The target is a PH domain-containing protein from a Chloroflexota bacterium.

Target sequence: MNTPADHIAWVRTLIALSPVVAGHRIIRETVEETVAIYRYRVTLLDSSLLEMSERVAQRGTGVVVTKYSFHWQDSSGNLIARWDTAPHHLSLPTFPHHIHDGGEANIQPHAQVSIADVLVEIARRLQERR

Starting binder sequence: SRKELVKKLLEEFKKEMEEALKKEYGEEIESYPEEILEMVFDYIADEAYDEIMEELKEKGEYDKLSPKGIEKLYKEFIKKAFELFEKYVFKR

Here is the predicted structure of the unmutated complex.
């Protein structure tokens, strides 16, 4: 069964199993029959912070992520990277998906990501710094 | 049910929002592909709806919707949708 609630459970499972996560806090979570919205603040093992948010809607027998923002910042609050779908950049070939990499102004095309993709990429970047 | 009523109203609000935005900004956005505009409209409708529902729940008004309250919600939805459209598309 693929419902908004099932998607939320999947996200929480990924956070719990992730080797780079030290903990998380629920900022917002609303789970209804056909829509779920969450914002979680995830502390990573290097003391950086990942704020993740998604809106998920029921479509047929499954769900669709209708918007996301995965905002990764260092312990001082400076942006490391953000993957999001805010529709500012209508001409990007990957619209609405994009990344702000290393700074708000550095906007690049990016394929759609799930939280699983983001956690894998963060783990990769943290390993490279060692 | 209240959830079904609200869902039907959102679909109606979205249709009216799209018509209003196209009427107001049509010449300025005619160069964008229709599928791109549809994605923008969907995003804005969802965000406006979510913000308004959050405000209702914070005020304890979600369970007290009346026909007059629904008309007020429509006006707030349209106002928020125009603000978001200008913010995202025109960076105003």
């Amino acid at each position: 069964m693929n419902t908004p609630a099932d998607h939320i459970a999947w996200v929480r499972t990924l956070i719990a199993l992730s080797p780079v996560v030290a903990g998380h806090r629920i900022i917002r979570e609303t789970v209804e029959e056909t829509v779920a919205i969450y914002r979680y603040r995830v502390t990573l093992l290097d003391s950086s912070l990942l704020e993740m948010s998604e809106r998920v809607a029921q479509r047929g027998t499954g769900v669709v992520v209708t918007k996301y923002s995965f905002h990764w910042q260092d312990s001082s609050g400076n942006l490391i990277a953000r993957w999001d779908t805010a529709p500012h950049h209508l001409s990007l070939p990957t619209f609405p998906h994009h990344i702000h990499d290393g700074g708000e102004a550095n906007i690049q095309p990016h394929a759609q990501v799930s939280i699983a993709d983001v956690l894998v990429e963060i783990a990769r970047r943290l390993q490279e710094r060692r | 049910s209240r959830k079904e009523l609200v869902k039907k109203l959102l679909e109606e609000f979205k249709k009216e929002m799209e018509e209003a935005l196209k009427k107001e900004y049509g010449e300025e956005i005619e160069s964008y592909p229709e599928e791109i505009l549809e994605m923008v409209f969907d995003y804005i409708a969802d965000e406006a709806y979510d913000e308004i529902m959050e405000e209702l729940k914070e005020k304890g008004e979600y369970d007290k919707l009346s026909p007059k309250g629904i008309e007020k919600l429509y006006k707030e939805f349209i106002k928020k949708a125009f603000e978001l459209f200008e913010k995202y598309v025109f960076k105003r």

All structures here, and every verdict on whether a change helps, harms or preserves binding, are computed rather than measured.

## Trial 1

The first changes are E47M and E54D, in the binder's second helix. E47 forms a salt bridge with target K67, while E54 only grazes target R28. One would expect this variant to bind more weakly than the incumbent, the best design so far, which is therefore kept. D54 gains a salt bridge with R28, but M47 hardly reaches K67. The charge pair at 47 may be worth more than the new one at 54.

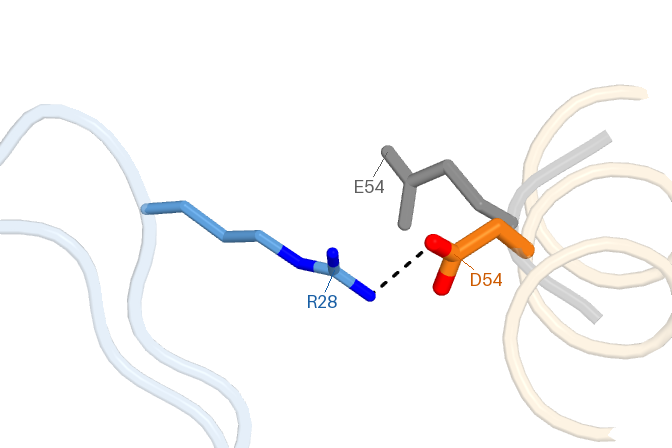
E54D beside target R28, with the old side chain in gray, the new one in orange and the target in blue. The close-ups each come from a single predicted structure, whose polar contacts are dashed; the text goes by what most predictions agree on, which may be fewer bonds.

## Trial 2

Y32F and Y43F each remove a hydroxyl. The binder's loop residue Y32 rests on target L90, and Y43, in the second helix, lies against target K67, T85, A86 and P87. Incorporating both is predicted to reduce affinity sharply, so they are dropped. The rings keep these partners except T85. Either hydroxyl could matter, but so small a difference in contacts does not explain so large a loss.

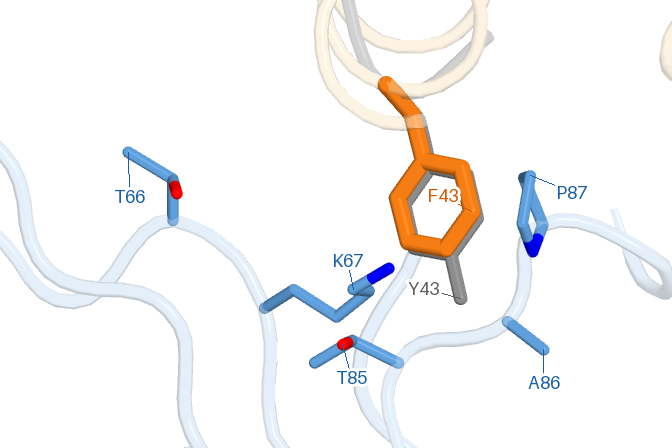
Y43F with target T66, K67, T85, A86 and P87.

## Trial 3

This trial pairs D46S in the second helix with K91Q in the third. D46 packs against target R55 in a salt bridge, and K91 skims target H88 and H89. The variant is a weaker predicted hit than the incumbent and is set aside. Q91 packs against H88 and hydrogen-bonds to it, but S46 only brushes R55 and target K67. A short, neutral serine cannot offset arginine's charge, which probably outweighs any gain at 91.

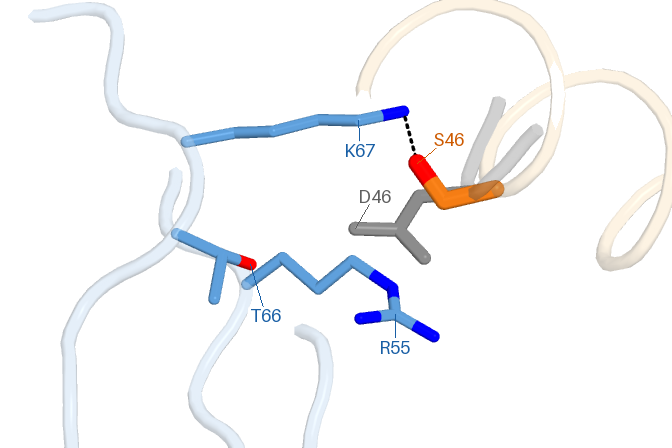
D46S with target R55, T66 and K67.

## Trial 4

I36T and M39I alter the start of the second helix, where I36 contacts target L90 and F95, and M39 contacts F95. Carrying both, the binder is improved in predicted binding and becomes the incumbent. T36 keeps both partners, I39 adds target P96, and binder V89 now meets L90. Compact, branched side chains may fit this nonpolar patch more closely, although neither change can be credited alone.

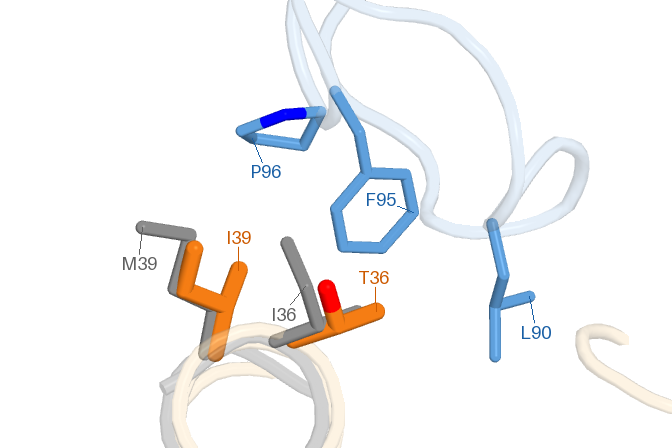
I36T and M39I with target L90, F95 and P96.

## Trial 5

Next come K3E and I39T. K3, in the first helix, forms a salt bridge with target E33, and I39 sits against target F95 and P96. The pair yields a binder expected to grip about as firmly as the incumbent, which stays. E3 lies near the like charges of target E32 and E33 but hydrogen-bonds to target T34, perhaps in compensation. T39 keeps both contacts, plausibly because threonine shares isoleucine's branched shape.

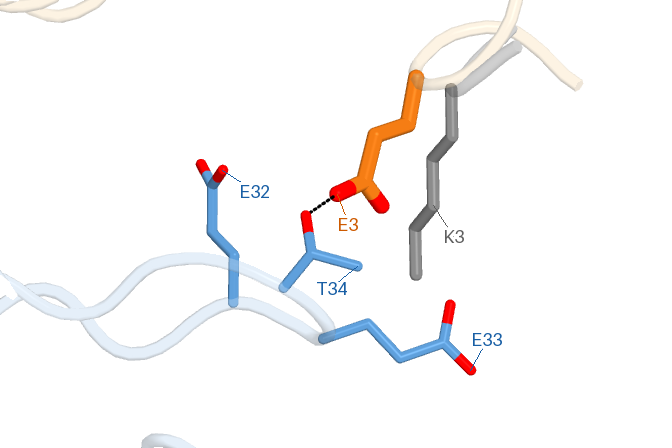
K3E with target E32, E33 and T34.

## Trial 6

The changes are T36S, E54R and K91E. T36 packs against target L90 and F95, whereas E54 only just reaches target R28, as K91 does target H88 and H89. One would expect this variant to bind about as tightly as the incumbent, and it is not adopted. S36 keeps its packing and hydrogen-bonds to the L90 backbone. R54 finds no stable partner, and E91 remains marginal. Both charge reversals are probably tolerated because these positions contribute little here.

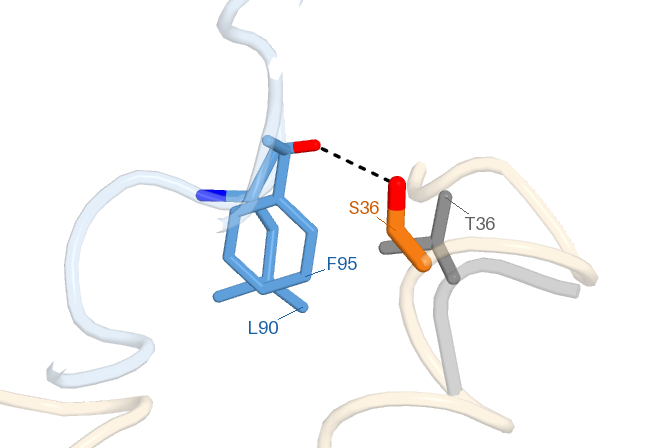
T36S with target L90 and F95.

## Trial 7

T36L and V40T change two residues that lie against target L90 and F95. They come with Y88H in the third helix, where the tyrosine contacts target P87 and H88. Incorporating all three is predicted to cut affinity severely, and the incumbent stands. L36 keeps its partners, as does the binder's new histidine, which adds a backbone hydrogen bond to target H88. However, T40 leaves L90 and F95 for P87, and binder V89 loses L90. Disturbed nonpolar packing is a likely cause, though the smaller ring at 88 may contribute.

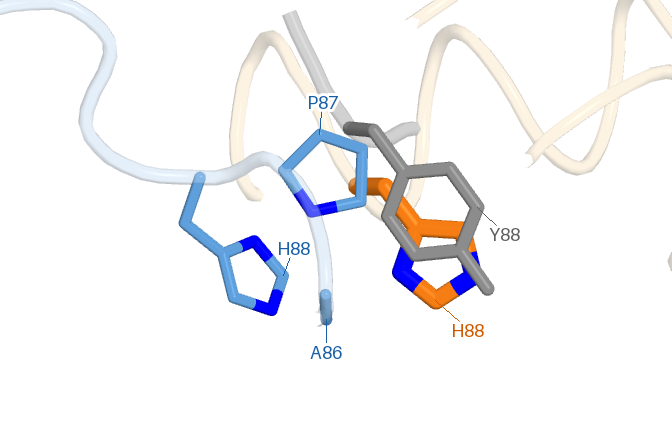
Binder Y88H with target A86, P87 and H88.

## Trial 8

D46E, E47D and E54N all fall in the second helix. D46 and E47 form salt bridges with target R55 and K67 respectively, and E54 grazes target R28. The resulting binder is a weaker predicted hit, so the incumbent remains. Both bridges survive, E46 adds packing with K67 and a hydrogen bond to target T66, and binder Y43 and K87 gain backbone hydrogen bonds. N54 has no lasting contact. These contacts do not explain the decline, though the length of each acid may matter as well as its charge.

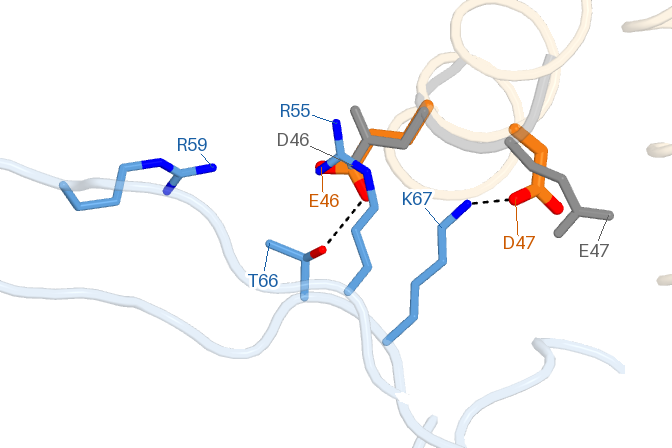
D46E and E47D with target R55, R59, T66 and K67.

## Trial 9

This trial combines I39N, I44L and V89L. I39 lies against target F95 and P96, V89 meets target L90, and I44 has no regular target contact. Carrying these changes, the binder is badly impaired in predicted binding, and they are discarded. No bound arrangement can be modelled reliably, so new contacts cannot be described. Asparagine may be too polar for the F95 patch, or the leucines may upset packing within the binder or against L90.

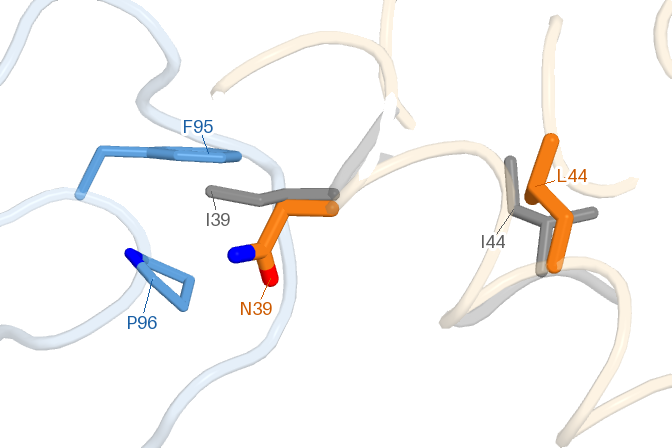
I39N and I44L with target F95 and P96.

## Trial 10

E30K and D63E alter binder loop residues with no consistent target contact, while K87F replaces a third-helix lysine that brushes target H88. The combination yields a binder expected to grip more firmly, and it becomes the incumbent. K30 and E63 still have no stable partner, but F87 packs against H88. An aromatic ring suits a histidine's flat surface, making this an appealing explanation, although the loop changes could act indirectly.

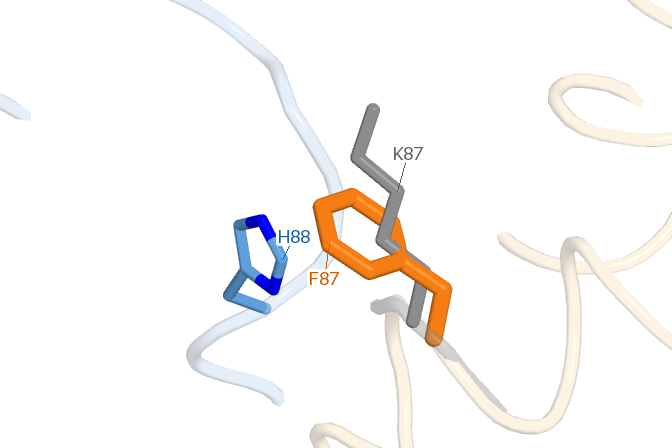
K87F beside target H88.

## Trial 11

E54L comes with E63D, which restores the original loop residue. In the current incumbent, E54 forms a salt bridge with target R28, and E63 has no steady partner. One would expect the variant to bind about as tightly as the incumbent, which is retained. L54 packs against target T30, D63 stays out of contact, and binder K3 picks up a salt bridge with target E33. The new contacts may roughly repay the lost bridge.

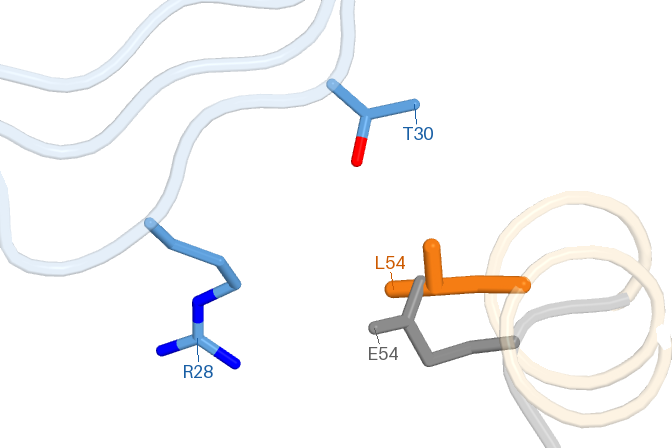
E54L with target R28 and T30.

## Trial 12

E54L and E63D are joined by F87K. As before, E54 pairs with target R28 and E63 lacks a partner, while F87 rests on target H88. Incorporating the three is predicted to leave affinity essentially unaltered, and none is carried forward. L54 now lies against target E32 and I37, binder D50 loses I37, and K87 scarcely touches H88. Since this variant differs from the previous one only at 87 and fares similarly, F87 looks dispensable here. That weakens the case for crediting it with the gain in trial 10.

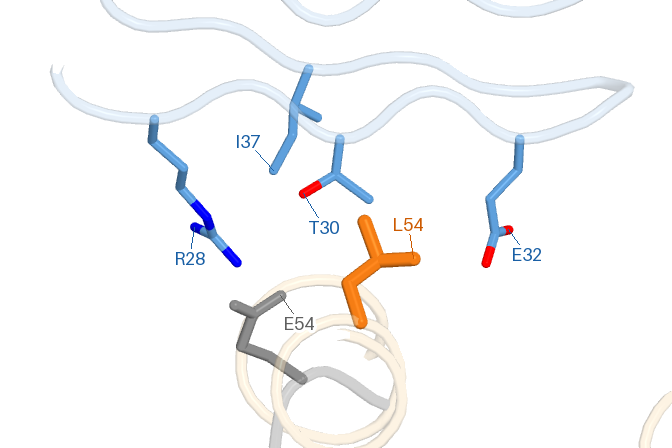
E54L with target R28, T30, E32 and I37.

## Trial 13

E47Q replaces the acid that pairs with target K67, and K91Y replaces the lysine skimming target H88 and H89. This binder is a weaker predicted hit than the incumbent and is dropped. Q47 barely reaches K67, and Y91 makes no persistent contact. Glutamine has glutamate's length without its charge, so, as in trial 1, the missing salt bridge is the likely cost.

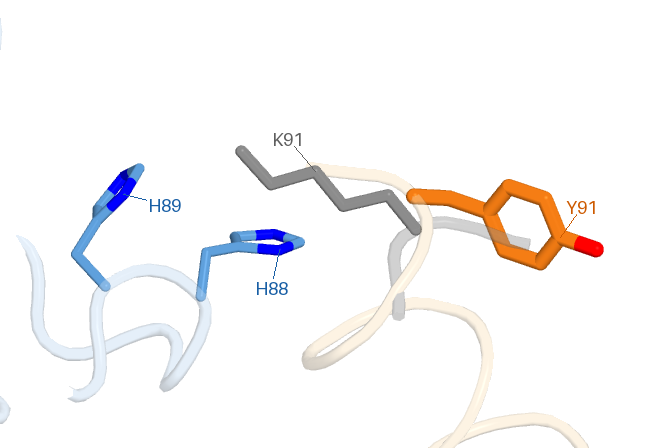
K91Y with target H88 and H89.

## Trial 14

Y32F returns, now with Y88I. Y32 rests on target L90, while Y88 packs against target P87 and H88 and has a backbone hydrogen bond to the latter. Carrying both changes, the binder is greatly impaired in predicted binding, so the incumbent holds. F32 and I88 keep their packing partners, but the hydrogen bond disappears, and binder V40 and V89 both lose L90. The broad ring at 88 may help seat the binder on this target loop, though Y32F also featured in an earlier steep loss.

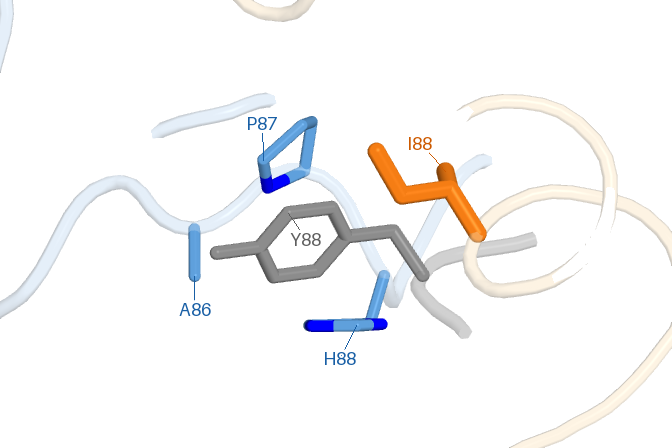
Y88I with target A86, P87 and H88.

## Trial 15

Here E54L accompanies Y74F. E54 forms its salt bridge with target R28, and Y74, in the third helix, has no steady target contact. The pair yields a binder expected to grip more firmly, and it takes over as the incumbent. L54 packs against target E32 and I37, while F74 stays off the interface. Binder Y49 hydrogen-bonds to E32, K57 packs against it, and K3 pairs with target E33, although D50 loses I37. E54L brought no gain alongside E63D, so the benefit may depend on F74 adjusting the binder's own packing, on keeping E63, or on both.

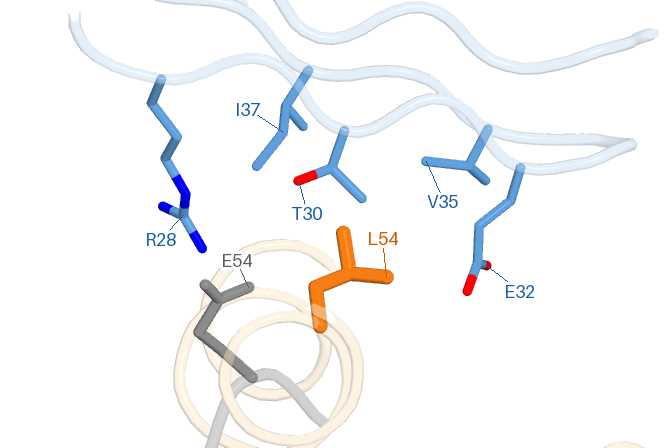
E54L with target R28, T30, E32, V35 and I37.

## Trial 16

D46N and E47R replace the neighboring acids that form salt bridges with target R55 and K67. One would expect this variant to bind far more weakly than the incumbent, which stays. The modelling gives no trustworthy placement on the target. Neutralizing one acid and reversing the other probably turns attraction to this basic patch into repulsion.

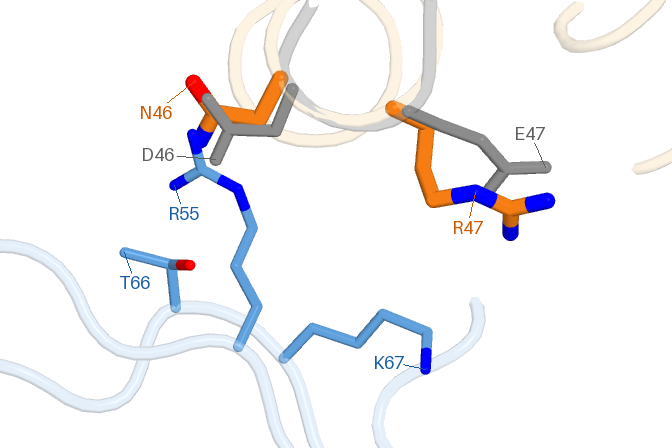
D46N and E47R with target R55, T66 and K67.

## Trial 17

Y43F is combined with Y88F. Y43 contacts target K67, A86 and P87, while Y88 contacts target A86, P87 and H88, with a backbone hydrogen bond to H88. Incorporating both is predicted to lower affinity steeply, and they are rejected. The phenylalanines keep all these contacts, yet binder Y49 loses its hydrogen bond to target E32, and L54 loses E32 and I37. The hydroxyls may help orient the binder, but the local contacts do not show how.

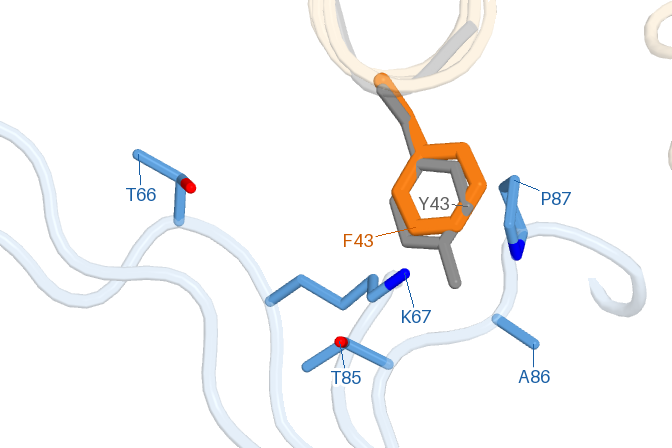
Y43F with target T66, K67, T85, A86 and P87.

## What the target wants

The best design overall comes from trial 15 and carries E30K, I36T, M39I, E54L, D63E, Y74F and K87F. It is predicted to bind much more strongly than the starting design, with a confidently modelled interface.

Final binder sequence: SRKELVKKLLEEFKKEMEEALKKEYGEEIKSYPEETLEIVFDYIADEAYDEIMLELKEKGEYEKLSPKGIEKLFKEFIKKAFELFEFYVFKR

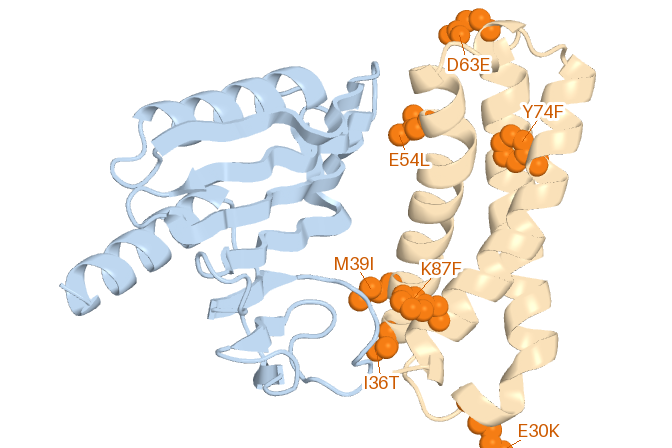
The final complex, with the target in pale blue, the binder in pale orange and side chains that differ from the start as orange spheres.

The predictions favor acids facing the target's basic strand residues: binder D46 and D50 against R55, and E47 against K67. Every variant altering 46 or 47 fares worse, even one that keeps both charges.

On the target's L90, F95 and P96 patch, they favor compact side chains: threonine or serine at binder position 36, isoleucine or threonine at 39, and valine at 40 and 89. They also favor tyrosine at 32, 43 and 88, along the target loop from A86 to L90. Every variant replacing one of these tyrosines suffers a large predicted loss, although none is changed alone.

The edges look more permissive. Binder L54 sits against target E32 and I37, with Y49 and K57 also engaging E32, K3 pairing with E33, and E58 reaching R28 and T30. Position 87 accepts phenylalanine or lysine, and 91 shows no clear need for a contact.

The predictions argue against neutral or positive residues at 46 and 47, against removing the interface tyrosines' hydroxyls, and, more tentatively, against asparagine at 39 or threonine at 40.